The target was a bacterial zinc-binding CMP/dCMP deaminase, an enzyme of the family that removes the amino group from cytosine nucleotides; the chain used may be a single domain of it. The binder was a nanobody, a one-domain antibody fragment. Every structure and every binding effect described here was computed, and none should be taken as a laboratory result.

Target sequence: MDNIIFMLAALAQSRKALPECLPNPPVGCVNVDVQEIVAQGYTQVPGKHHAEADALKRIQGKGFNFLKMYVTLEPCSFHGRTPACALAIAEDCRIHEIYVSILDPDPRNNGQGLDILRKAGKTVYVGLCANEVNTFLNQYLLR

Starting nanobody: QVQLQESGGGLVQAGGSLRLSCAASGNTYSIKDLGWYRQAPGKEREFVAAILGIDRTYYADSVKGRFTISRDNAKNTVYLQMNSLKPEDTAVYYCASGYDGYWGQGTQVTVSS

Computed backbone of the complex, before any changes:
């Protein structure tokens, strides 16, 4: 129940990304401490932060013992002008659980983001609110 | 890395047409998800159009029905066909790759009344 609320909050964040995030998919992310959203992010213009990096920036320098991350699309495993989000999450000791709604079908990612997170010892759940998120997100995904 | 080069800008009278090109070099994956932006003097850069995958296209409301984005995979190039141009379309036009986050240098479009 609480997980659904937080993923739908991430979905609400993702809607703010349009149209400026294009051609990148509109992604949303929230970080939760216990039952409180402590950071939110969404996909910025090309060359700026992805949703996860945007949310992490907002809690830079803050201490947390156990964060849950909710993100509407699988964190990226490849880099461009910015480091891959999956690597940044993997290296953040504060984040222990990641809820991902949609696997990224982009051939450059396509499960590799999940692999990075799991190899780093993170607990990763996939499919939360997939129908609701996919109704919005699917039209923007690269296949 | 990826380099994007815009061309096709220039001076045109209102009601006229121009075709902008964005040629990508380096990683050919970069033209699969590519967008056009523009920036008029004293204004913030704004979204114009994007092409995703094979045929999905998106347009800002201000250009729908007048502008068409397309891609030629053989030439590794994305085009922006701009018809029925208005003075309000005067700007520097930029192309940008998606996940890679690279921007071109821009090409000036000036529409005279």
């Amino acid at each position: 129940m609480d997980n659904i609320i937080f993923m739908l909050a991430a979905l609400a964040q993702s809607r703010k990304a349009l149209p400026e995030c294009l051609p990148n998919p509109p992604v949303g992310c929230v970080n939760v401490d216990v039952q409180e959203i402590v950071a939110q992010g969404y996909t910025q213009v090309p060359g700026k932060h992805h949703a996860e990096a945007d949310a992490l920036k907002r809690i830079q320098g803050k201490g947390f013992n156990f964060l849950k991350m909710y993100v509407t699309l699988e964190p990226c495993s490849f880099h461009g002008r910015t480091p891959a989000c999956a690597l940044a999450i993997a290296e953040d000791c504060r984040i222990h659980e990641i809820y991902v709604s949609i696997l990224d079908p982009d051939p450059r990612n396509n499960g590799q983001g999940l692999d990075i997170l799991r190899k780093a010892g993170k607990t990763v759940y996939v499919g939360l609110c997939a129908n609701e998120v996919n109704t919005f997100l699917n039209q923007y995904l690269l296949r | 890395q990826v380099q994007l080069q815009e061309s096709g800008g220039g001076l045109v009278q209102a009601g006229g047409s121009l075709r902008l090109s964005c040629a990508a070099s380096g990683n050919t994956y970069s033209i699969k998800d590519l967008g056009w932006y523009r920036q008029a003097p004293g204004k913030e850069r704004e979204f114009v159009a994007a092409i995703l995958g094979i045929d999905r296209t998106y347009y800002a409301d201000s250009v729908k029905g007048r502008f068409t984005i397309s891609r030629d995979n053989a030439k590794n190039t994305v085009y922006l066909q701009m018809n029925s141009l208005k003075p309000e379309d005067t700007a520097v036009y930029y192309c940008a790759s998606g996940y890679d986050g690279y921007w071109g240098q821009g090409t000036q479009v000036t529409v005279s009344s």

Residues were numbered sequentially along each chain, not by an antibody scheme. The site posed a mixed chemical problem. Its greasy part was built from target Pro19, Leu22, Pro23 and Pro25, with Tyr140 and Leu142 from the chain's end. Beside this lay charged residues: Arg81, Asp104, Asp106, Arg108 and Arg143. Several stretches of target backbone also offered hydrogen bonds. A binder therefore had to cover the prolines and leucines without leaving polar groups unsatisfied.

In the starting model, the nanobody's Tyr37, Phe47 and Trp103 covered Leu22 and Pro46, Leu52 lay on Pro23 and Tyr140, Arg56 bonded to the backbone of Gln139 and Leu141, and Asp33 formed a salt bridge with Arg108. Tyr99 in CDR3 reached His50, Phe78 and Arg108.

## G35L + A50L + S97N + G101D

G35L + A50L + S97N + G101D was likely a severe setback, by prediction. In the starting design, Ala50 (CDR2) rested on target Pro23, while Gly35, Ser97 and Gly101 made only slight contacts around Pro23, Pro46 and Arg81. The model gave no trustworthy placement for the variant, so its contacts could not be compared. Four larger side chains may have crowded a close-fitting surface, but none could be blamed singly. The starting design remained the working design.

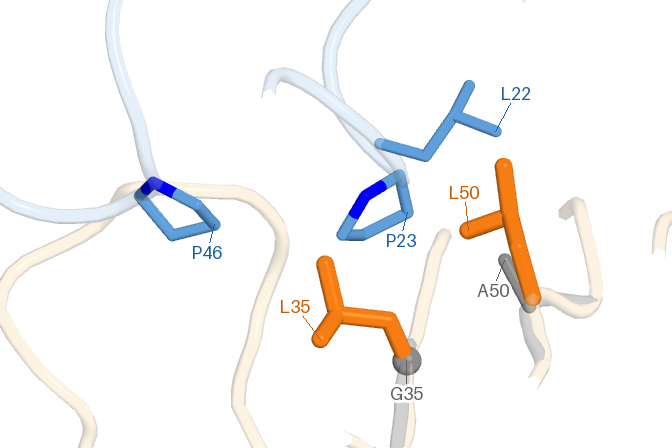
G35L and A50L near target Leu22, Pro23 and Pro46, with old side chains in gray, new ones in orange and target residues in blue. The close-ups each come from a single predicted structure, whose polar contacts are dashed; the text goes by what most predictions agree on, which may be fewer bonds.

## G98A

With G98A, the predicted association of the nanobody with the target seemed to improve. Gly98 (CDR3) had bonded through its backbone to target Asn24. Ala98 gave up that bond and set its methyl group against Pro23. Lys32 now bonded to the backbone of Arg143, and Ala50 moved from Pro23 to Leu22. The small nonpolar addition plausibly suited the proline. G98A was carried forward.

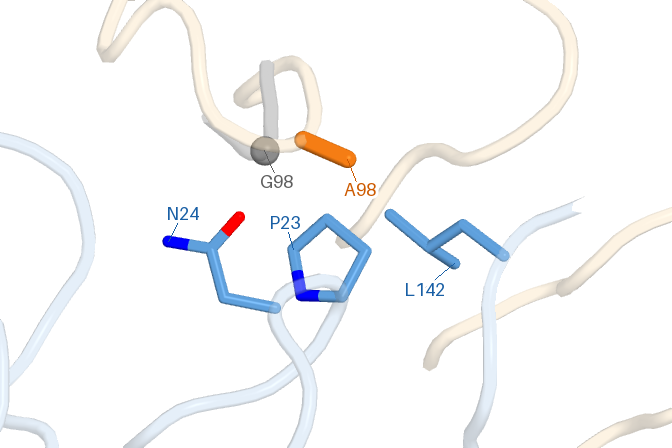
G98A beside target Pro23, Asn24 and Leu142.

## L34P + A98Y + Y99Q + G101T

Consider L34P + A98Y + Y99Q + G101T. Relative to the working design, the predicted affinity of the nanobody was greatly lowered. Tyr99 had been a hub: its backbone bonded to target Asn24, its side chain bonded to Asp104, and it lay against Pro25, Phe78, Asp106, Arg108 and Leu142. Glutamine is polar but not aromatic, so it probably could not replace all of this. With no reliable pose and four swaps at once, the cause stayed open. The variant was dropped.

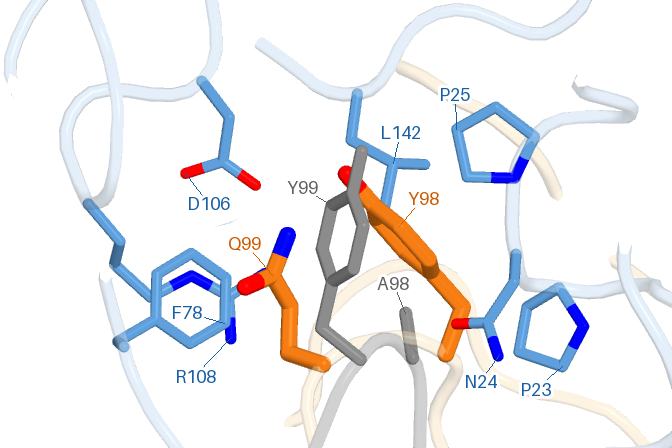
A98Y and Y99Q near target Pro23, Asn24, Pro25, Phe78, Asp106, Arg108 and Leu142.

## Y29W + D33T + S97P + Y99P

Y29W + D33T + S97P + Y99P was likely a severe setback, by prediction. In the working design, Tyr29 (CDR1) touched target Pro107 and Arg108, Asp33 touched Leu142, and Tyr99 held its wide set of contacts. Proline at 99 has neither an aromatic ring nor a hydroxyl, which may have contributed. The pose was again unreliable, and the swaps could not be separated. The working design was unchanged.

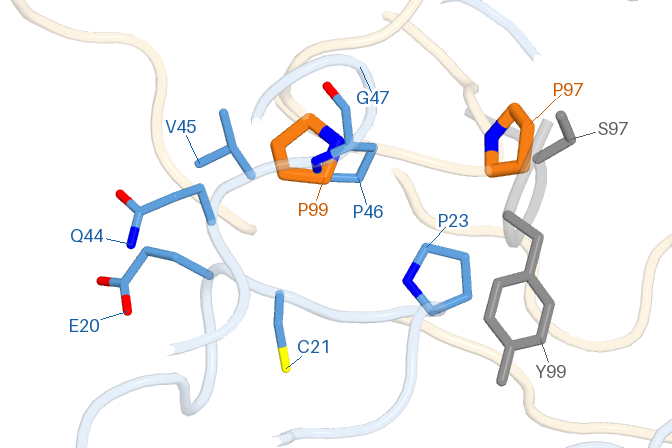
S97P and Y99P near target Glu20, Cys21, Pro23, Gln44, Val45, Pro46 and Gly47.

## R56Y

With R56Y, the predicted association of the nanobody with the target seemed to deteriorate sharply. The side chain of Arg56 (CDR2) had bonded to the backbone of target Gln139 and Leu141 while lying along Gln139. No dependable pose came back for Tyr56. This was a single swap, so the loss belonged to it; an uncharged tyrosine probably could not replace arginine's several polar contacts. Arg56 was kept.

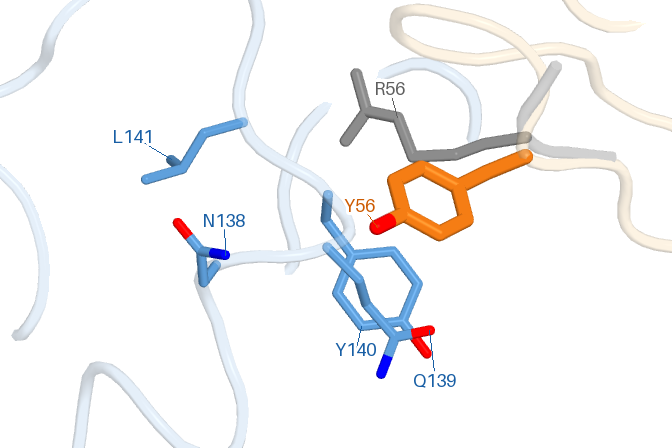
R56Y near target Asn138, Gln139, Tyr140 and Leu141.

## D33R + L34M + I54L + G101D

Consider D33R + L34M + I54L + G101D. Relative to the working design, the predicted affinity of the nanobody was lowered. Yet the model showed more polar contacts: Arg33 bonded to the backbone of target Pro23 and Tyr140, and Asp101 bonded to Asn24, His50 and Thr82. Lys32 lost its bond to the backbone of Arg143. Met34 and Leu54 changed little. The contacts did not explain the loss, and no swap could be singled out. The variant was set aside.

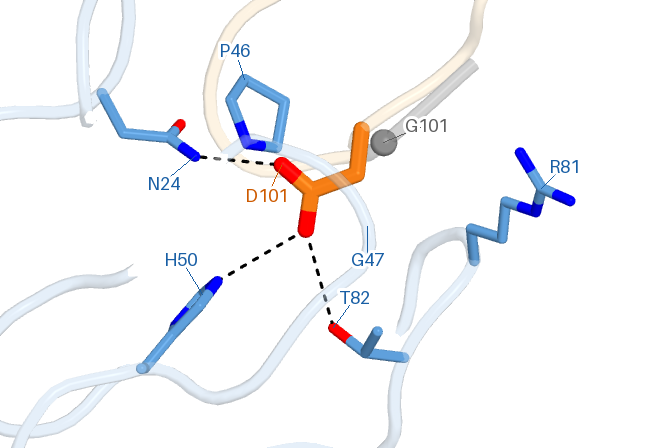
G101D near target Asn24, Pro46, Gly47, His50, Arg81 and Thr82.

## G101T

G101T was likely a setback, by prediction. Gly101 (CDR3) had only grazed target Gly47 and Arg81, and Thr101 kept just a slight touch on Arg81. The clearer change was nearby: Ala96 and Trp103 both lost their contacts with Pro46, including the tryptophan's bond to its backbone. The bulk added to glycine may have disturbed these neighbors. Gly101 stayed.

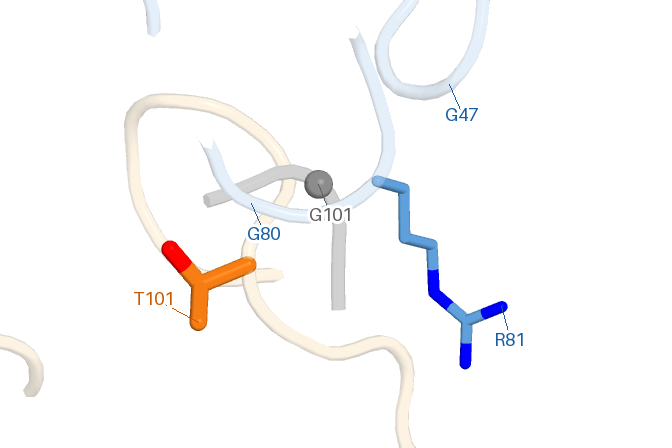
G101T near target Gly47, Gly80 and Arg81.

## Y29Q + D33S + L34I + Y99H

With Y29Q + D33S + L34I + Y99H, the predicted association of the nanobody with the target seemed to deteriorate. Gln29 lost the contacts with target Pro107 and Arg108, while Ser33 exchanged Leu142 for Pro23. His99 kept the backbone bond to Asn24 and its contacts with Phe78 and Arg108, but lost Pro25, Asp106, Leu142 and the bond to Asp104. Histidine's smaller ring may have covered less, though the swaps came together. The working design stood.

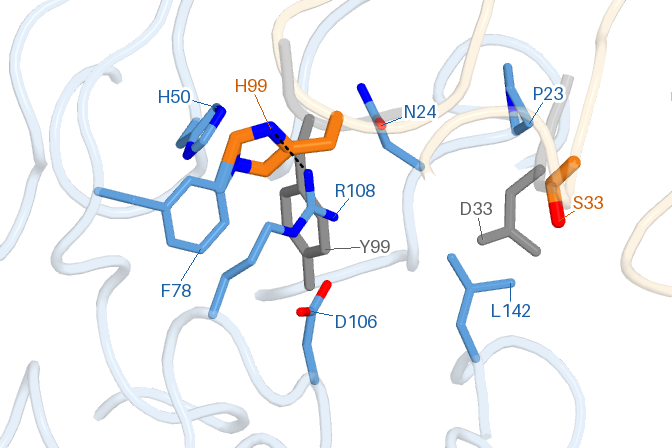
D33S and Y99H near target Pro23, Asn24, His50, Phe78, Asp106, Arg108 and Leu142.

## Y29F

Consider Y29F. Relative to the working design, the predicted affinity of the nanobody was raised. The swap removed only a hydroxyl, one that had made no hydrogen bond to the target. Tyr29 had rested on target Pro107 and Arg108, whereas Phe29 showed no lasting contact in this model. The contacts therefore did not explain the gain. Y29F joined G98A in the working design.

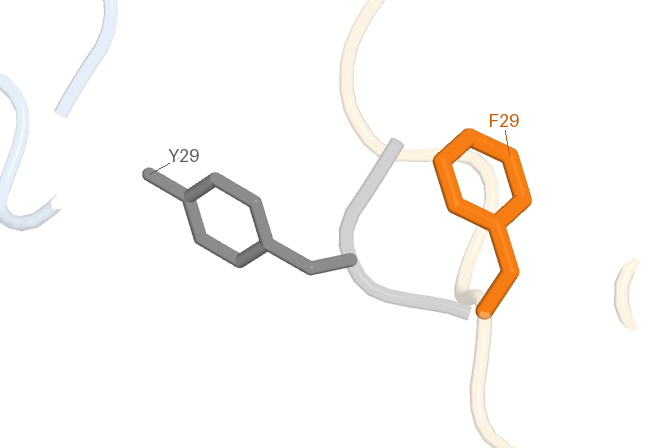
Y29F, with no target residue close enough to be drawn.

## Y99R

Y99R was likely a severe setback, by prediction. Arg99 kept the backbone bond to target Asn24 and the contact with Pro25, and it formed salt bridges with Asp104 and Asp106. It lost Phe78, Arg108 and Leu142, while Arg56 and Tyr58 each lost a bond to the target's backbone. The new charge pairs evidently did not compensate in the prediction, perhaps because the aromatic surface was gone. Tyr99 was retained.

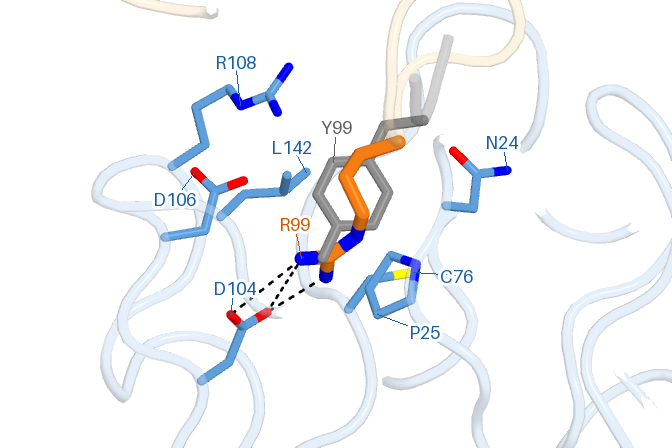
Y99R near target Asn24, Pro25, Cys76, Asp104, Asp106, Arg108 and Leu142.

## K32R + D33N + L34M + I54G

With K32R + D33N + L34M + I54G, the predicted association of the nanobody with the target seemed to hold, about level with before. Arg32 kept the bond to the backbone of target Arg143, and Asn33 gained one to the backbone of Tyr140. Phe29 now met Asp106, Pro107 and Leu142. Against this, Arg56, Tyr58 and Ala96 each lost a contact. Gains and losses may have cancelled. The variant was not carried forward.

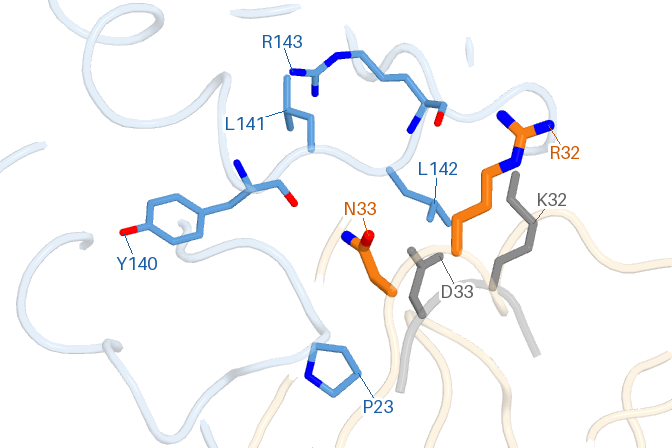
K32R and D33N near target Pro23, Tyr140, Leu141, Leu142 and Arg143.

## G101D

Consider G101D, now alone. Relative to the working design, the predicted affinity of the nanobody was lowered. Asp101 bonded to target Asn24, His50 and Thr82 and lay against Gly47, where glycine had offered almost nothing. More contacts thus accompanied a poorer prediction, and the contacts did not show why. Gly101 remained in the working design.

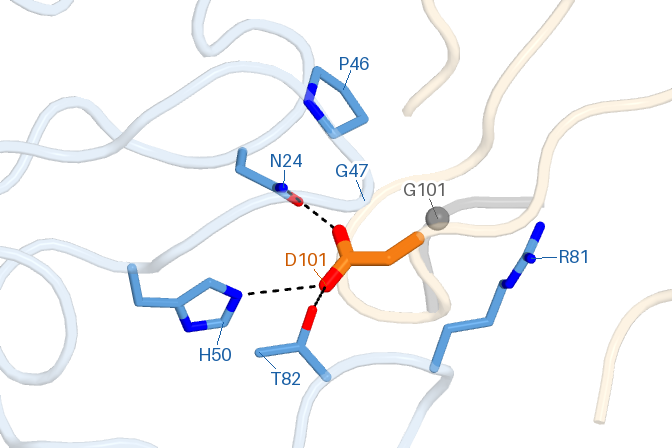
G101D alone, near target Asn24, Pro46, Gly47, His50, Arg81 and Thr82.

## K32W

K32W was likely a severe setback, by prediction. The side chain of Lys32 (CDR1) had bonded to the backbone of target Arg143; Trp32 found no lasting contact. Asp33 also lost Leu142, and Tyr58 lost its bond to the backbone of Gln139. A bulky, mostly nonpolar ring probably could not stand in for the flexible, charged lysine. Lys32 was kept.

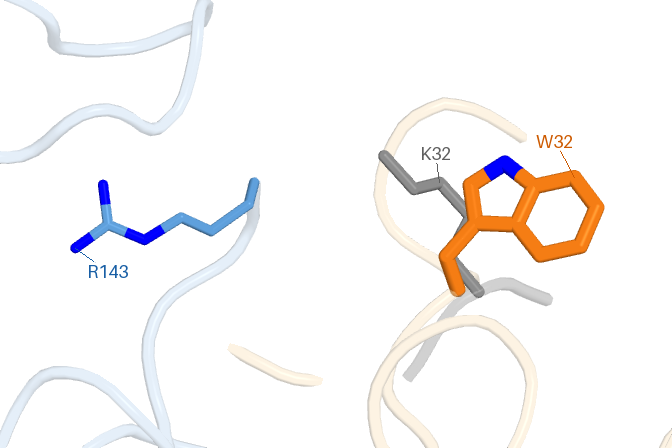
K32W near target Arg143.

## L52V

With L52V, the predicted association of the nanobody with the target seemed to deteriorate sharply. Leu52 (CDR2) had covered target Pro23, Tyr140 and Leu142; the shorter Val52 kept the first two and lost Leu142. Lys32 and Arg56 also lost their bonds to the target's backbone, although Arg56 and Tyr58 gained bonds to Gln139. Valine was probably too small to fill leucine's place. Leu52 stayed.

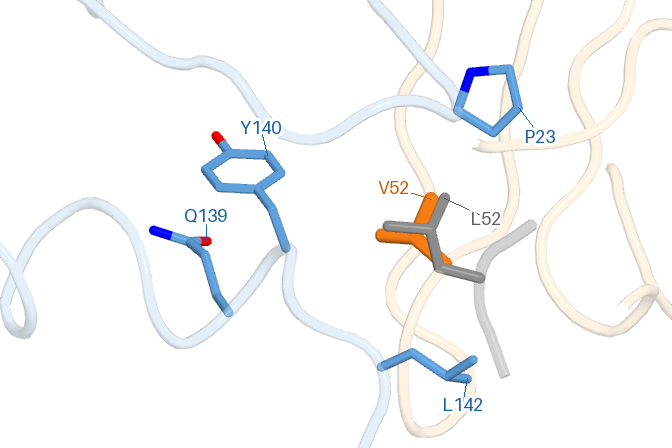
L52V near target Pro23, Gln139, Tyr140 and Leu142.

## L34M + Y58N + S97T + Y99K

Consider L34M + Y58N + S97T + Y99K. Relative to the working design, the predicted affinity of the nanobody was greatly lowered. Tyr58 had lain on target Leu22 and Tyr140 and bonded to the backbone of Gln139, and Tyr99 had kept its broad contacts. Both aromatic rings were removed, a plausible cost on so greasy a surface. The variant had no trustworthy pose, and its swaps could not be separated. It was discarded.

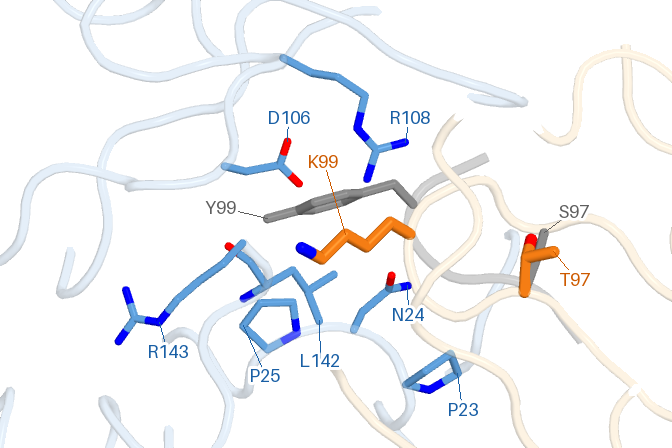
S97T and Y99K near target Pro23, Asn24, Pro25, Asp106, Arg108, Leu142 and Arg143.

## D33L + L34I + R56V + D100E

D33L + L34I + R56V + D100E was likely a severe setback, by prediction. Asp33 had touched target Leu142, Arg56 had bonded to the backbone of Gln139 and Leu141, and Asp100 had made slight contacts around Gly80 and Arg81. Valine cannot form arginine's side-chain hydrogen bonds, which may have mattered. Without a reliable pose, the share of each swap was unknown. The working design was unchanged.

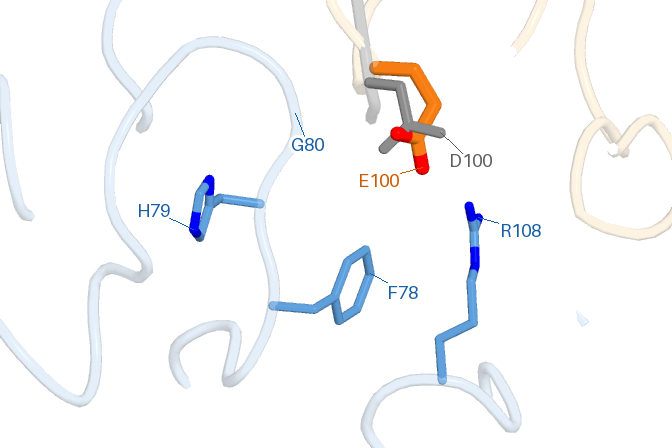
D100E near target Phe78, His79, Gly80 and Arg108.

## D33N + L34M + G53R + G101D

With D33N + L34M + G53R + G101D, the predicted association of the nanobody with the target seemed to improve. Asn33 bonded to the backbone of target Pro23 and Tyr140. Arg53, replacing a glycine without lasting contact, bonded to the backbone of Asn138 and Leu141, though it sat near the like-charged Arg143. Asp101 bonded to His79, and Phe29 met Asp106, Pro107 and Leu142. Arg56 lost its backbone bonds. The added polar contacts may have outweighed that loss, but no swap earned sole credit. All four were carried forward.

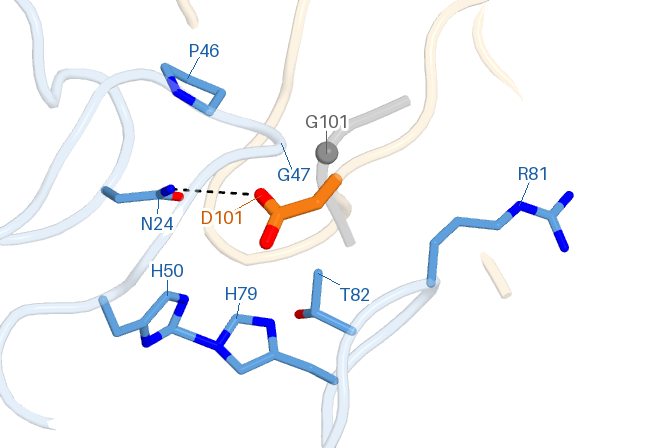
G101D near target Asn24, Pro46, Gly47, His50, His79, Arg81 and Thr82.

## N33E

Consider N33E. Relative to the working design, the predicted affinity of the nanobody was greatly lowered. Glu33 kept its contact with target Leu142 but lost Pro23 and both bonds to the backbone of Pro23 and Tyr140. Lys32 lost its bond to the backbone of Arg143 as well, although Ala96 and Trp103 gained contacts with Pro46. The longer, negatively charged side chain probably fitted less well than neutral asparagine. Asn33 was retained.

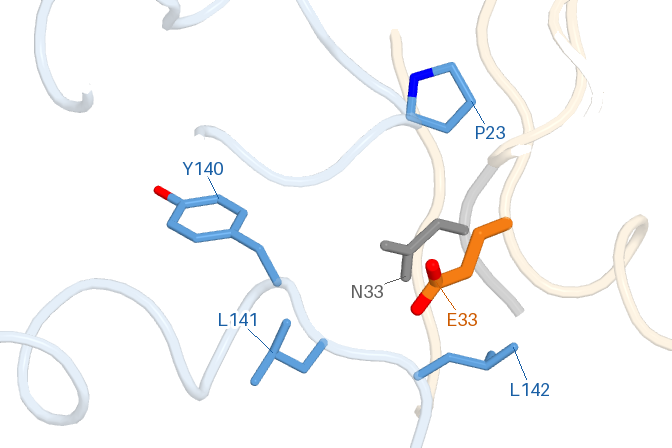
N33E near target Pro23, Tyr140, Leu141 and Leu142.

## The best design

The best design carried Y29F, D33N, L34M, G53R, G98A and G101D, and was predicted to bind far better than the starting nanobody.

Final nanobody: QVQLQESGGGLVQAGGSLRLSCAASGNTFSIKNMGWYRQAPGKEREFVAAILRIDRTYYADSVKGRFTISRDNAKNTVYLQMNSLKPEDTAVYYCASAYDDYWGQGTQVTVSS

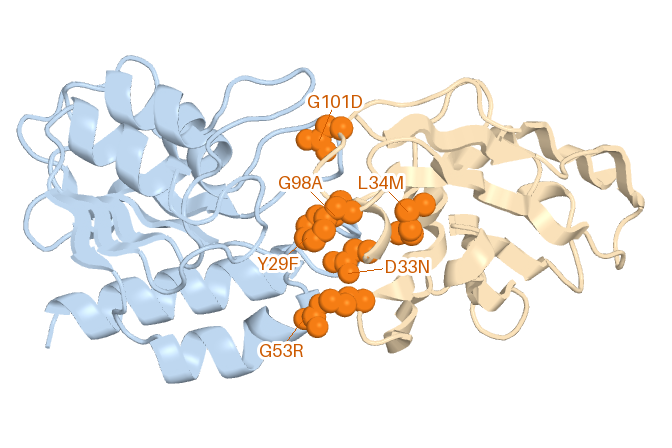
The whole final complex, with the target in pale blue, the nanobody in pale orange and the changed side chains as orange spheres.

## What this target wants from a binder

The predictions favored an aromatic, hydroxyl-bearing side chain at binder position 99, facing target Pro25 and Arg108. Every replacement of Tyr99 accompanied a loss, but only arginine was tested alone. Position 98 favored alanine over glycine, and position 52 needed the full size of leucine.

Around the end of the target chain, the predictions favored side chains able to bond to its backbone. Lysine suited position 32 and arginine position 56; the single swaps to tryptophan and tyrosine there were strongly disfavored. Asparagine at 33 was clearly preferred to glutamate, though its advantage over the original aspartate was never isolated. Arginine at 53 looked promising but was tested only in company. Phenylalanine was favored over tyrosine at 29, for reasons the contacts did not reveal.

Position 101 called for caution: threonine or aspartate alone was unfavorable, yet aspartate was accepted within the combination that improved the design. Tyr37, Phe47 and Trp103 were never varied, but they covered Leu22 and Pro46 in the final model and seem worth keeping. Above all, the predictions advised against trading Tyr99 for a charge aimed at Asp104 and Asp106, and against judging a swap by its number of new hydrogen bonds.